User: The target is the head decoration protein from Moraxellaceae.

Target sequence: MSQVVTGTIENKQLVVGDGVRTENAKVKTATAYKRGDLLNVSADNVADHPVVTEGVVGEWNAIAVSDFTAAQSTYHAANNLEMPIYVQGPFDIAVVTVNGTPLTTAQYDAVRAQALKNKIELRKVVGN

Starting binder: SYERELDRFLKRYFRRRGADIRFRLEGEFLHFTLRSDRPVTRLSAMNTIQILLDEFRRQWYSR

Backbone model:
Amino acid sequence: MSQVVTGTIENKQLVVGDGVRTENAKVKTATAYKRGDLLNVSADNVADHPVVTEGVVGEWNAIAVSDFTAAQSTYHAANNLEMPIYVQGPFDIAVVTVNGTPLTTAQYDAVRAQALKNKIELRKVVGN
Amino acid sequence: SYERELDRFLKRYFRRRGADIRFRLEGEFLHFTLRSDRPVTRLSAMNTIQILLDEFRRQWYSR
């Protein structure tokens, strides 16, 4: 059966170099994700948003590839479907977010230090 | 050109999978139409296209 699907993608310049790898992770029910969100993927492979406590960004180890609404995440969680995540590569630190909120410049150093413990590099891209 | 090469890249991927894609670039937006002979959802199509765009841009800017 032939199907036609249309859509519009807002393709922020998140990826800024070579060596990008993706994996799939489970989602939490009723949880929205935005492309560029820093994620804390658990040992059970469930993607969550890092907790921000008094401006300090909690642990993270992945980046969301695309937008998921809470309804889409609920459907995926209920049906054992996953979402794509970045687990390796260089990304623009000015484009990444925590639950949709960009980092402040005060957060950059600590967040970048975490990136070196996972195969993700957060770069300061001049002219972006 | 960037758009022509992106078109070839995307069409090569989807035609091997029983589908054909058309798109139009408008600033930071890509507007697509995907015709498939297999079931496909808008979300799955958007996820796949997003990954392909990331891969294409990586290859393009490493030249």

Reply: All structures and binding effects here are computed, not measured, and reflect how a prediction model judges the interface.

User: The first trial is Q50N, in the binder's second helix. What happens?

Reply: Q50 hydrogen-bonds to target N11 and rests against target R35 and V65. Predicted binding stays about the same, so Q50 is kept. The shorter asparagine touches target I9 and hydrogen-bonds to target S66, apparently trading one set of partners for an equivalent one.

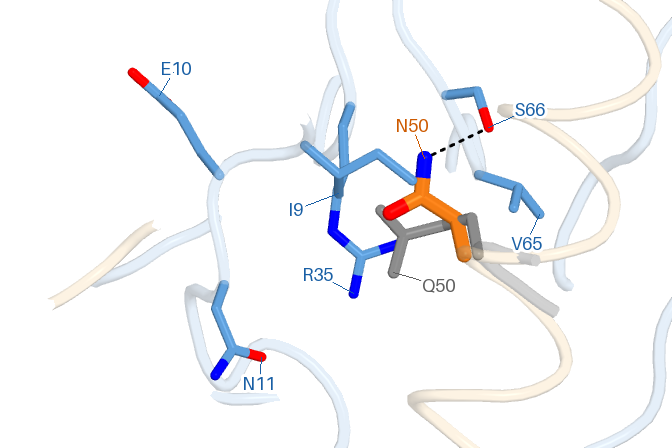
Q50N beside target I9, N11, R35, V65 and S66, with the old side chain gray, the new one orange and target residues blue. The close-ups each come from a single predicted structure, whose polar contacts are dashed; some don't hold up in repeat predictions, and the text doesn't count them.

User: What about R42Q, earlier in that helix?

Reply: R42 lies against target V5 and hydrogen-bonds to the backbone of target T6. The variant is a better predicted binder and becomes the best design so far. Glutamine keeps the hydrogen bond and gives up V5. No added contact explains the gain, though a smaller, neutral group may sit more easily beside this uncharged stretch.

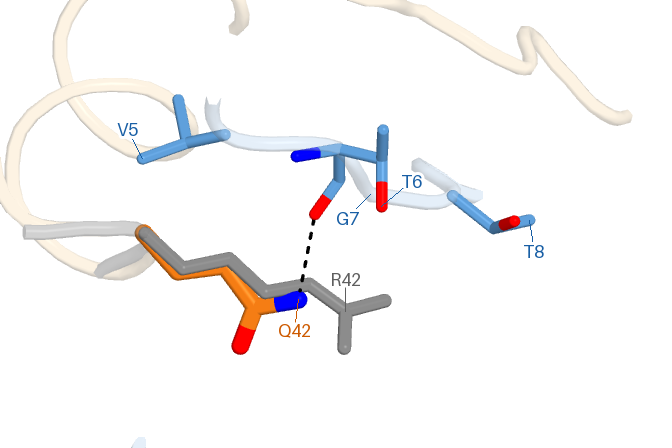
R42Q with target V5, T6, G7 and T8.

User: On top of that, what does R57N do?

Reply: R57, late in the same helix, touches target N11 and Q13, hydrogen-bonds to N11 and the K12 backbone, and sits near the target's positive R35. The modelled interaction gets stronger, and the change is carried forward. Asparagine still bonds to N11, as binder Y2 now does too. Removing the repulsion from R35 is a likely reason.

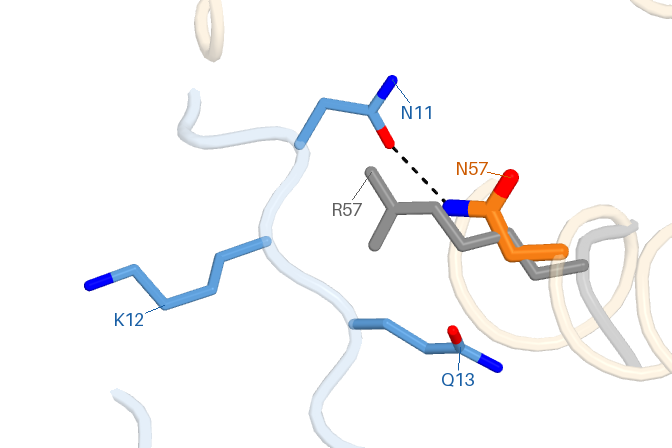
R57N with target N11, K12 and Q13.

User: And Q50R?

Reply: In the best design so far, Q50 hydrogen-bonds to the backbone of target E10 and touches target R35, V65 and S66. Arginine makes a poorer predicted binder and is dropped. Only its E10 bond remains, and binder L43 loses target F68 and Q72. A long, positive side chain probably fits badly so near the target's R35.

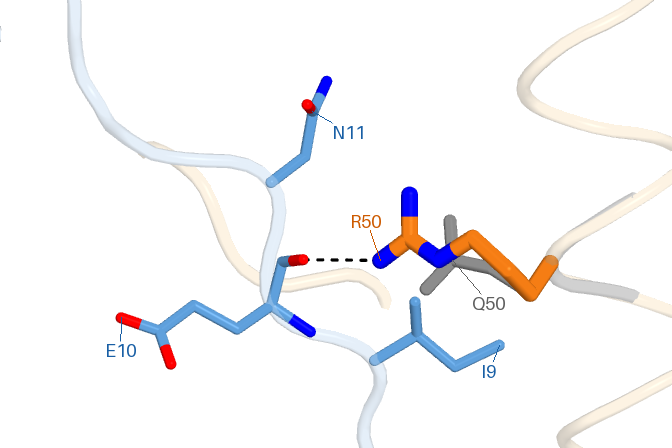
Q50R with target I9, E10 and N11, the old binder laid onto the new pose.

User: How does D54R fare, one turn along the helix?

Reply: D54 forms a salt bridge with target R35, hydrogen-bonds to target Y86 and touches target V15. The modelled interaction gets much weaker, so D54 stays. Arginine finds no stable partner, and binder L43 again loses target F68 and Q72. Reversing the charge likely removes an anchor for the helix.

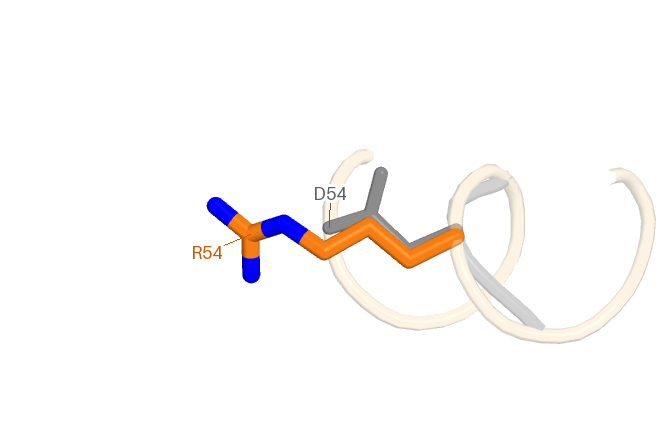
D54R with the old binder laid onto the new pose and no target residue near enough to draw.

User: What does I51F do in the same helix?

Reply: I51 sits against target V65. With phenylalanine the design is a far poorer predicted binder, and the change is discarded. The ring makes no lasting contact, while binder L43 loses target F68 and H76. It may be too bulky to let the helix settle.

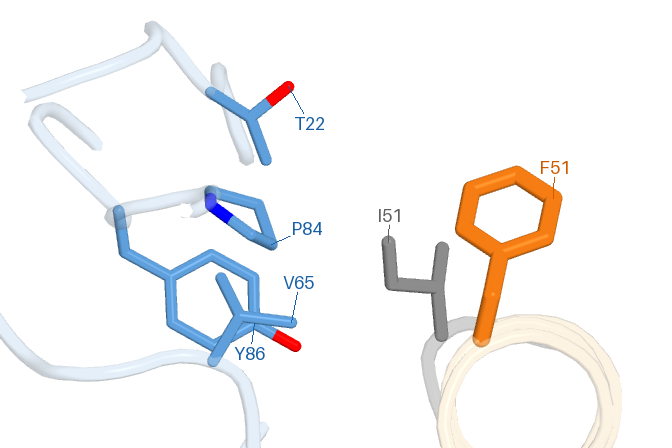
I51F with target T22, V65, P84 and Y86.

User: What about D54E?

Reply: D54 pairs with target R35 and contacts target V15 and Y86. The modelled interaction is far weaker with glutamate, so aspartate is retained. E54 keeps the salt bridge, the Y86 hydrogen bond and the V15 contact, but lies less snugly against Y86, and binder R58 loses V15. These shifts hardly explain so large a drop; perhaps the extra methylene strains the geometry.

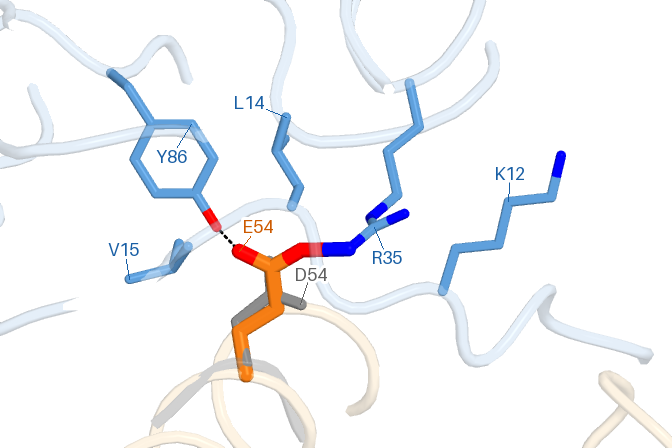
D54E with target K12, L14, V15, R35 and Y86.

User: And R58L, toward the end of the helix?

Reply: R58 lies along target V15 and G17 and forms a salt bridge with target D18. The result is a poorer predicted binder, and R58 stays. Leucine reaches only G17, and binder D54 rests less closely on target Y86. The lost charge pair is the likely cost.

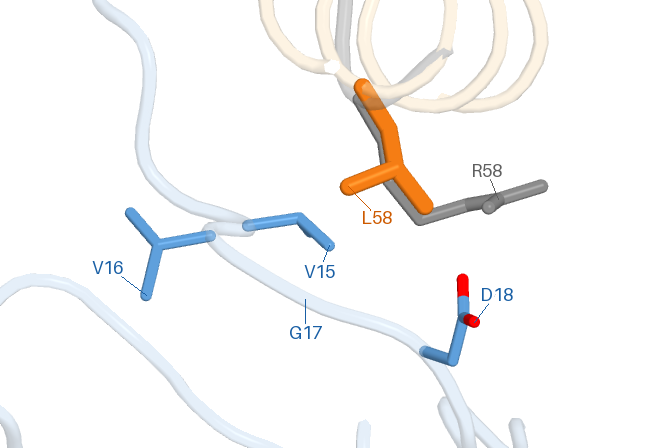
R58L with target V15, V16, G17 and D18.

User: What happens with E28Y, in the loop before the binder's second strand?

Reply: E28 shares a backbone-to-backbone hydrogen bond with target N11. Tyrosine weakens the modelled interaction and is not kept. The backbone bond survives, but binder I51 loses target V65, and binder F32 replaces L30 against target I9. The ring may shift the fit indirectly, though its own contacts give no clear cause.

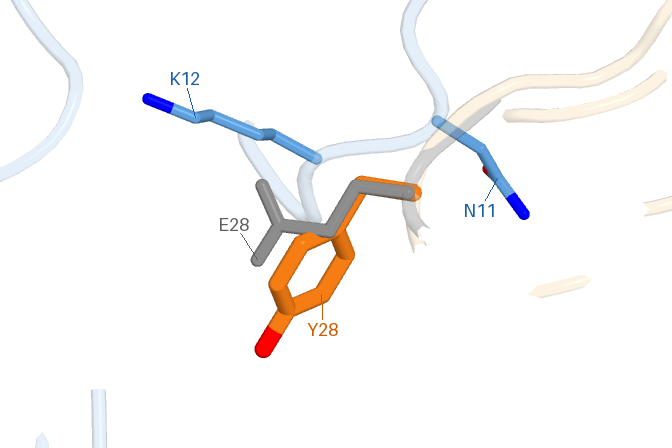
E28Y with target N11 and K12.

User: Back in the second helix, what about N47E?

Reply: N47 hydrogen-bonds to target S66 and touches target P84. This variant is a better predicted binder, and E47 joins the best design so far. Glutamate gives up S66 but touches target F68 as well as P84, while binder Q50 gains a hydrogen bond to target R35. Its longer reach may seat the helix better.

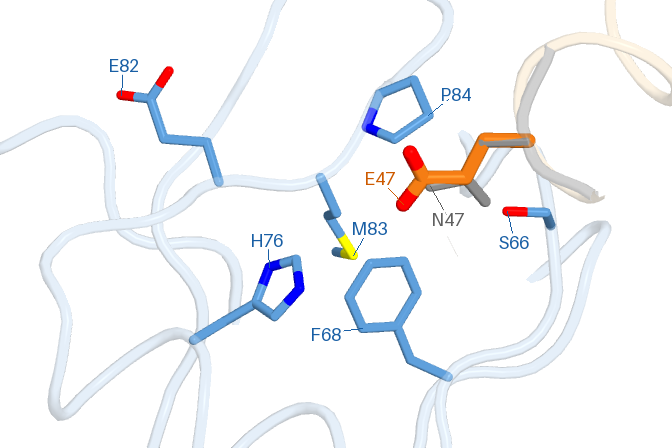
N47E with target S66, F68, H76, M83 and P84.

User: How does E28D compare?

Reply: E28 still meets target N11 through its backbone. Predicted binding is essentially unchanged, so E28 remains. Aspartate makes the same bond and has the same charge, suggesting that either acid suits this loop better than tyrosine does.

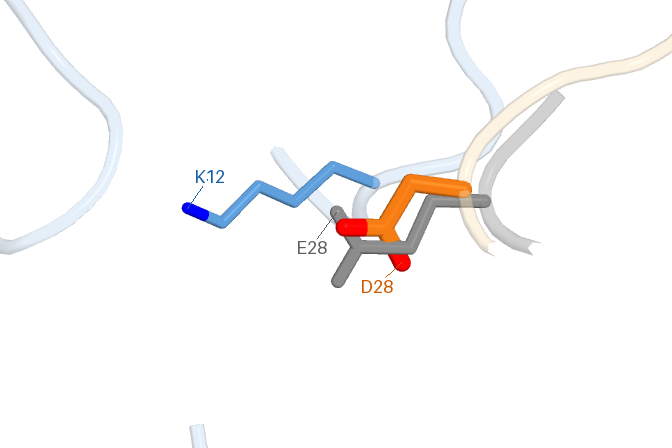
E28D with target K12.

User: And next door, F29Y in the second strand?

Reply: F29 lies across target T8 and E10. The modelled interaction strengthens, and Y29 is carried forward. Tyrosine touches the same residues, so the contacts don't explain the gain. Its hydroxyl may suit these polar neighbours better than a bare ring.

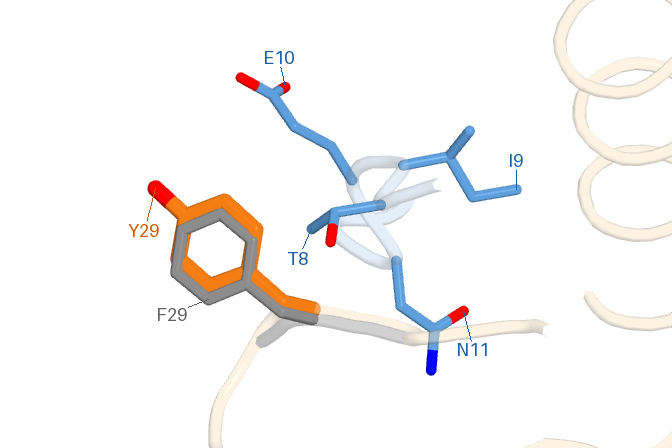
F29Y with target T8, I9, E10 and N11.

User: What does Q50R do now that N47E+F29Y are in place?

Reply: Here Q50 touches target I9, V65 and S66 and hydrogen-bonds to target R35 and the E10 backbone. The variant is a much poorer predicted binder, so Q50 stays. Arginine keeps I9 and E10 but brings its positive charge near R35, and binder L43 loses target F68 and H76. Swapping a hydrogen bond for repulsion may explain why the penalty is larger than before.

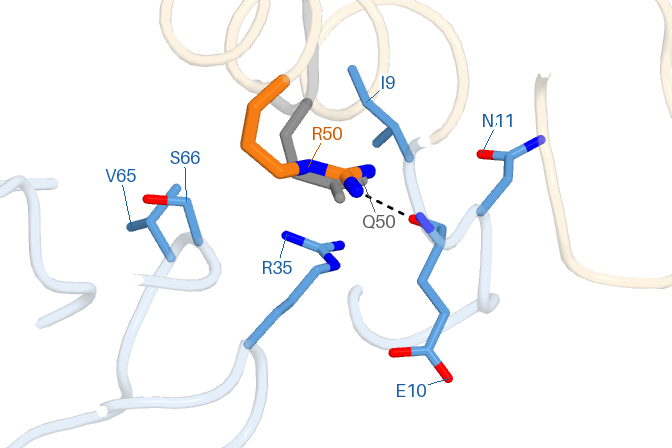
Q50R with target I9, E10, R35, V65 and S66.

User: What about M46S, in the second helix?

Reply: M46 rests on target I9. Serine gives a better predicted binder and is adopted. It only grazes I9 and brings no new contact, so the reason is unclear. Binder L30, I49 and Q50 also meet I9, and removing a long side chain might relieve crowding there.

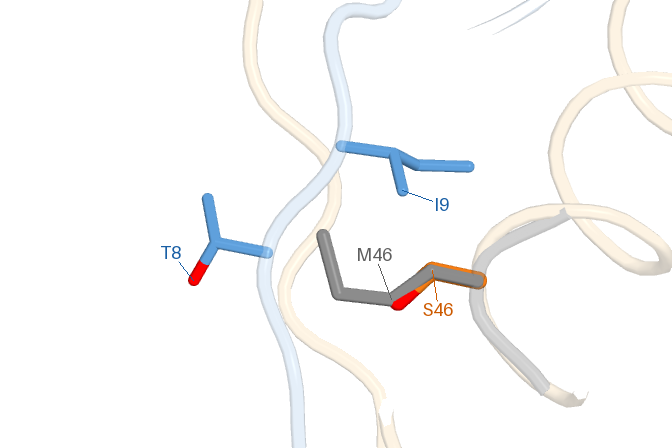
M46S with target T8 and I9.

User: How does T33N fare in the second strand?

Reply: T33 touches target T6. The modelled interaction holds about level, and T33 is kept. Asparagine touches T6 too, with small shifts elsewhere around binder D54 and R58. The strand's backbone pairing probably matters more than this side chain.

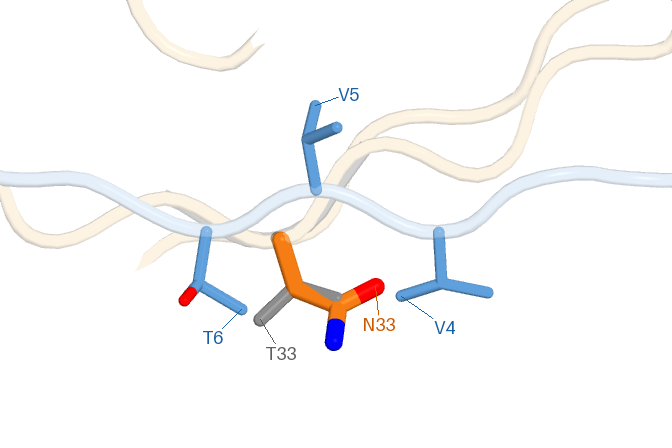
T33N with target V4, V5 and T6.

User: And T33L?

Reply: Again the old contact is with target T6. The variant is neither a better nor a poorer predicted binder, so threonine remains. Leucine reaches target V4 as well as T6, while binder D54 sits less closely against target Y86. The position seems to accept polar and nonpolar side chains alike.

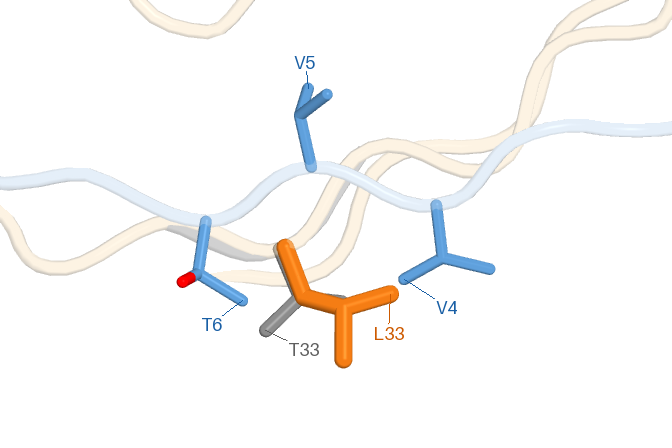
T33L with target V4, V5 and T6.

User: What does I51H do?

Reply: I51 still leans on target V65. Histidine makes the modelled interaction far weaker and is rejected. It has no steady partner, binder L43 loses target H76, and binder E47 loses target F68 and P84. A flat, polar ring seems unable to replace a compact aliphatic group without unseating its neighbours.

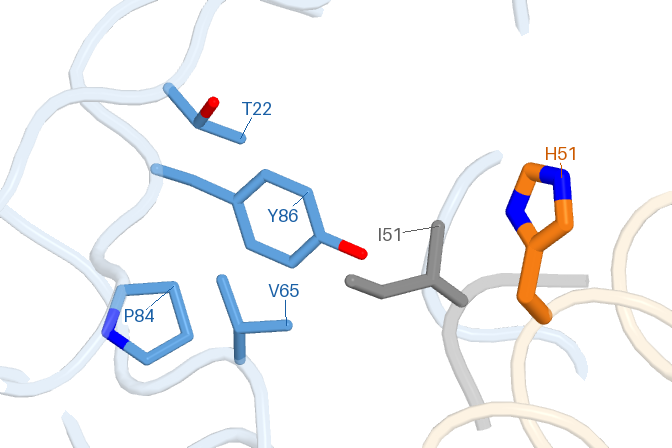
I51H with target T22, V65, P84 and Y86.

User: What about I51F on the present design?

Reply: The starting contact is again I51 against target V65. Once more the result is a far poorer predicted binder, and I51 stays. Phenylalanine holds no contact, binder E47 loses target F68 and P84, and binder Q50 loses its bond to target E10. Since polar and nonpolar rings both fare badly, shape is the likely problem.

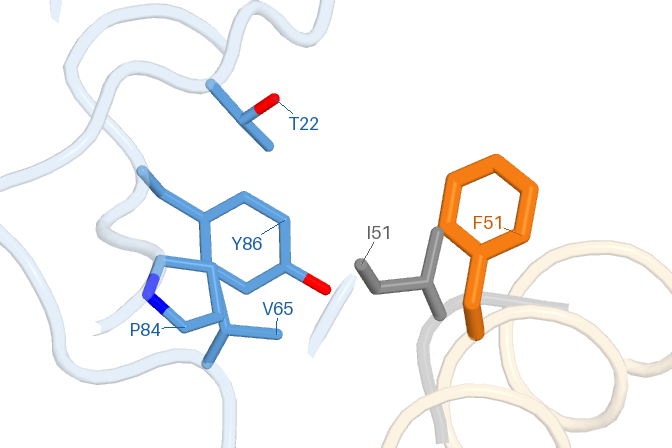
I51F with target T22, V65, P84 and Y86.

User: And Q42N?

Reply: Q42 now lies against target T6 and G7. There is little difference in predicted binding, so Q42 is retained. Asparagine hydrogen-bonds to the T6 backbone instead. Either neutral amide appears to serve here.

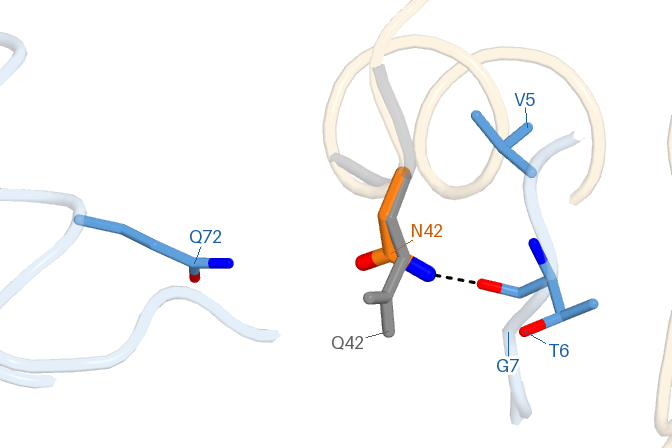
Q42N with target V5, T6, G7 and Q72.

User: Which design is best overall?

Reply: It carries F29Y+R42Q+M46S+N47E+R57N. It is a far better predicted binder than the starting design, and its interface is modelled with confidence.

Its sequence: SYERELDRFLKRYFRRRGADIRFRLEGEYLHFTLRSDRPVTQLSASETIQILLDEFNRQWYSR

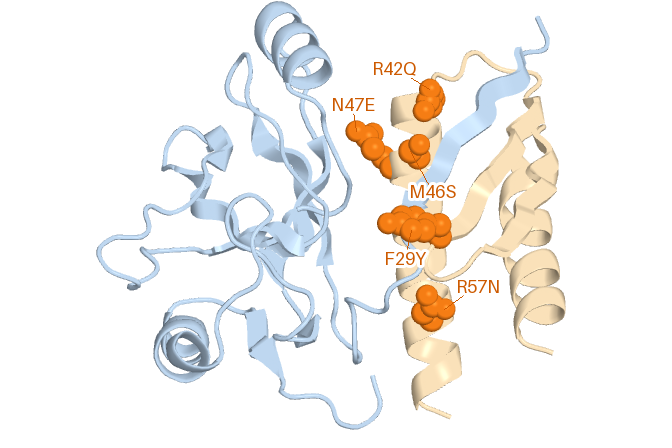
The whole final complex, with the target pale blue, the binder pale orange and side chains that differ from the start as orange spheres.

User: What does this target want from a binder?

Reply: The predictions favor a strand paired with the target's N-terminal stretch, plus a closely fitted helix. Binder residues 28, 30, 32, 34 and 36 make backbone hydrogen bonds with target N11, I9, G7, V5 and Q3. Along that edge, tyrosine is preferred to phenylalanine at 29, either acid does better than tyrosine at 28, and 33 is tolerant.

On the binder's helix, the predictions favor a neutral amide at 50, isoleucine at 51 against target V65, aspartate at 54 facing target R35 and Y86, and arginine at 58 facing target D18. Glutamate suits 47, beside target F68 and P84. Binder L43 is never varied, but it loses contacts in several of the poorest variants. Smaller, neutral polar residues are favored over the long starting side chains at 42, 46 and 57, even though they touch less of the target.

The predictions argue against arginine near target R35, at binder 50, 54 or 57, against rings at 51 and against giving up the salt bridge at 58. They also disfavor lengthening the acid at 54, where keeping the charge is not enough.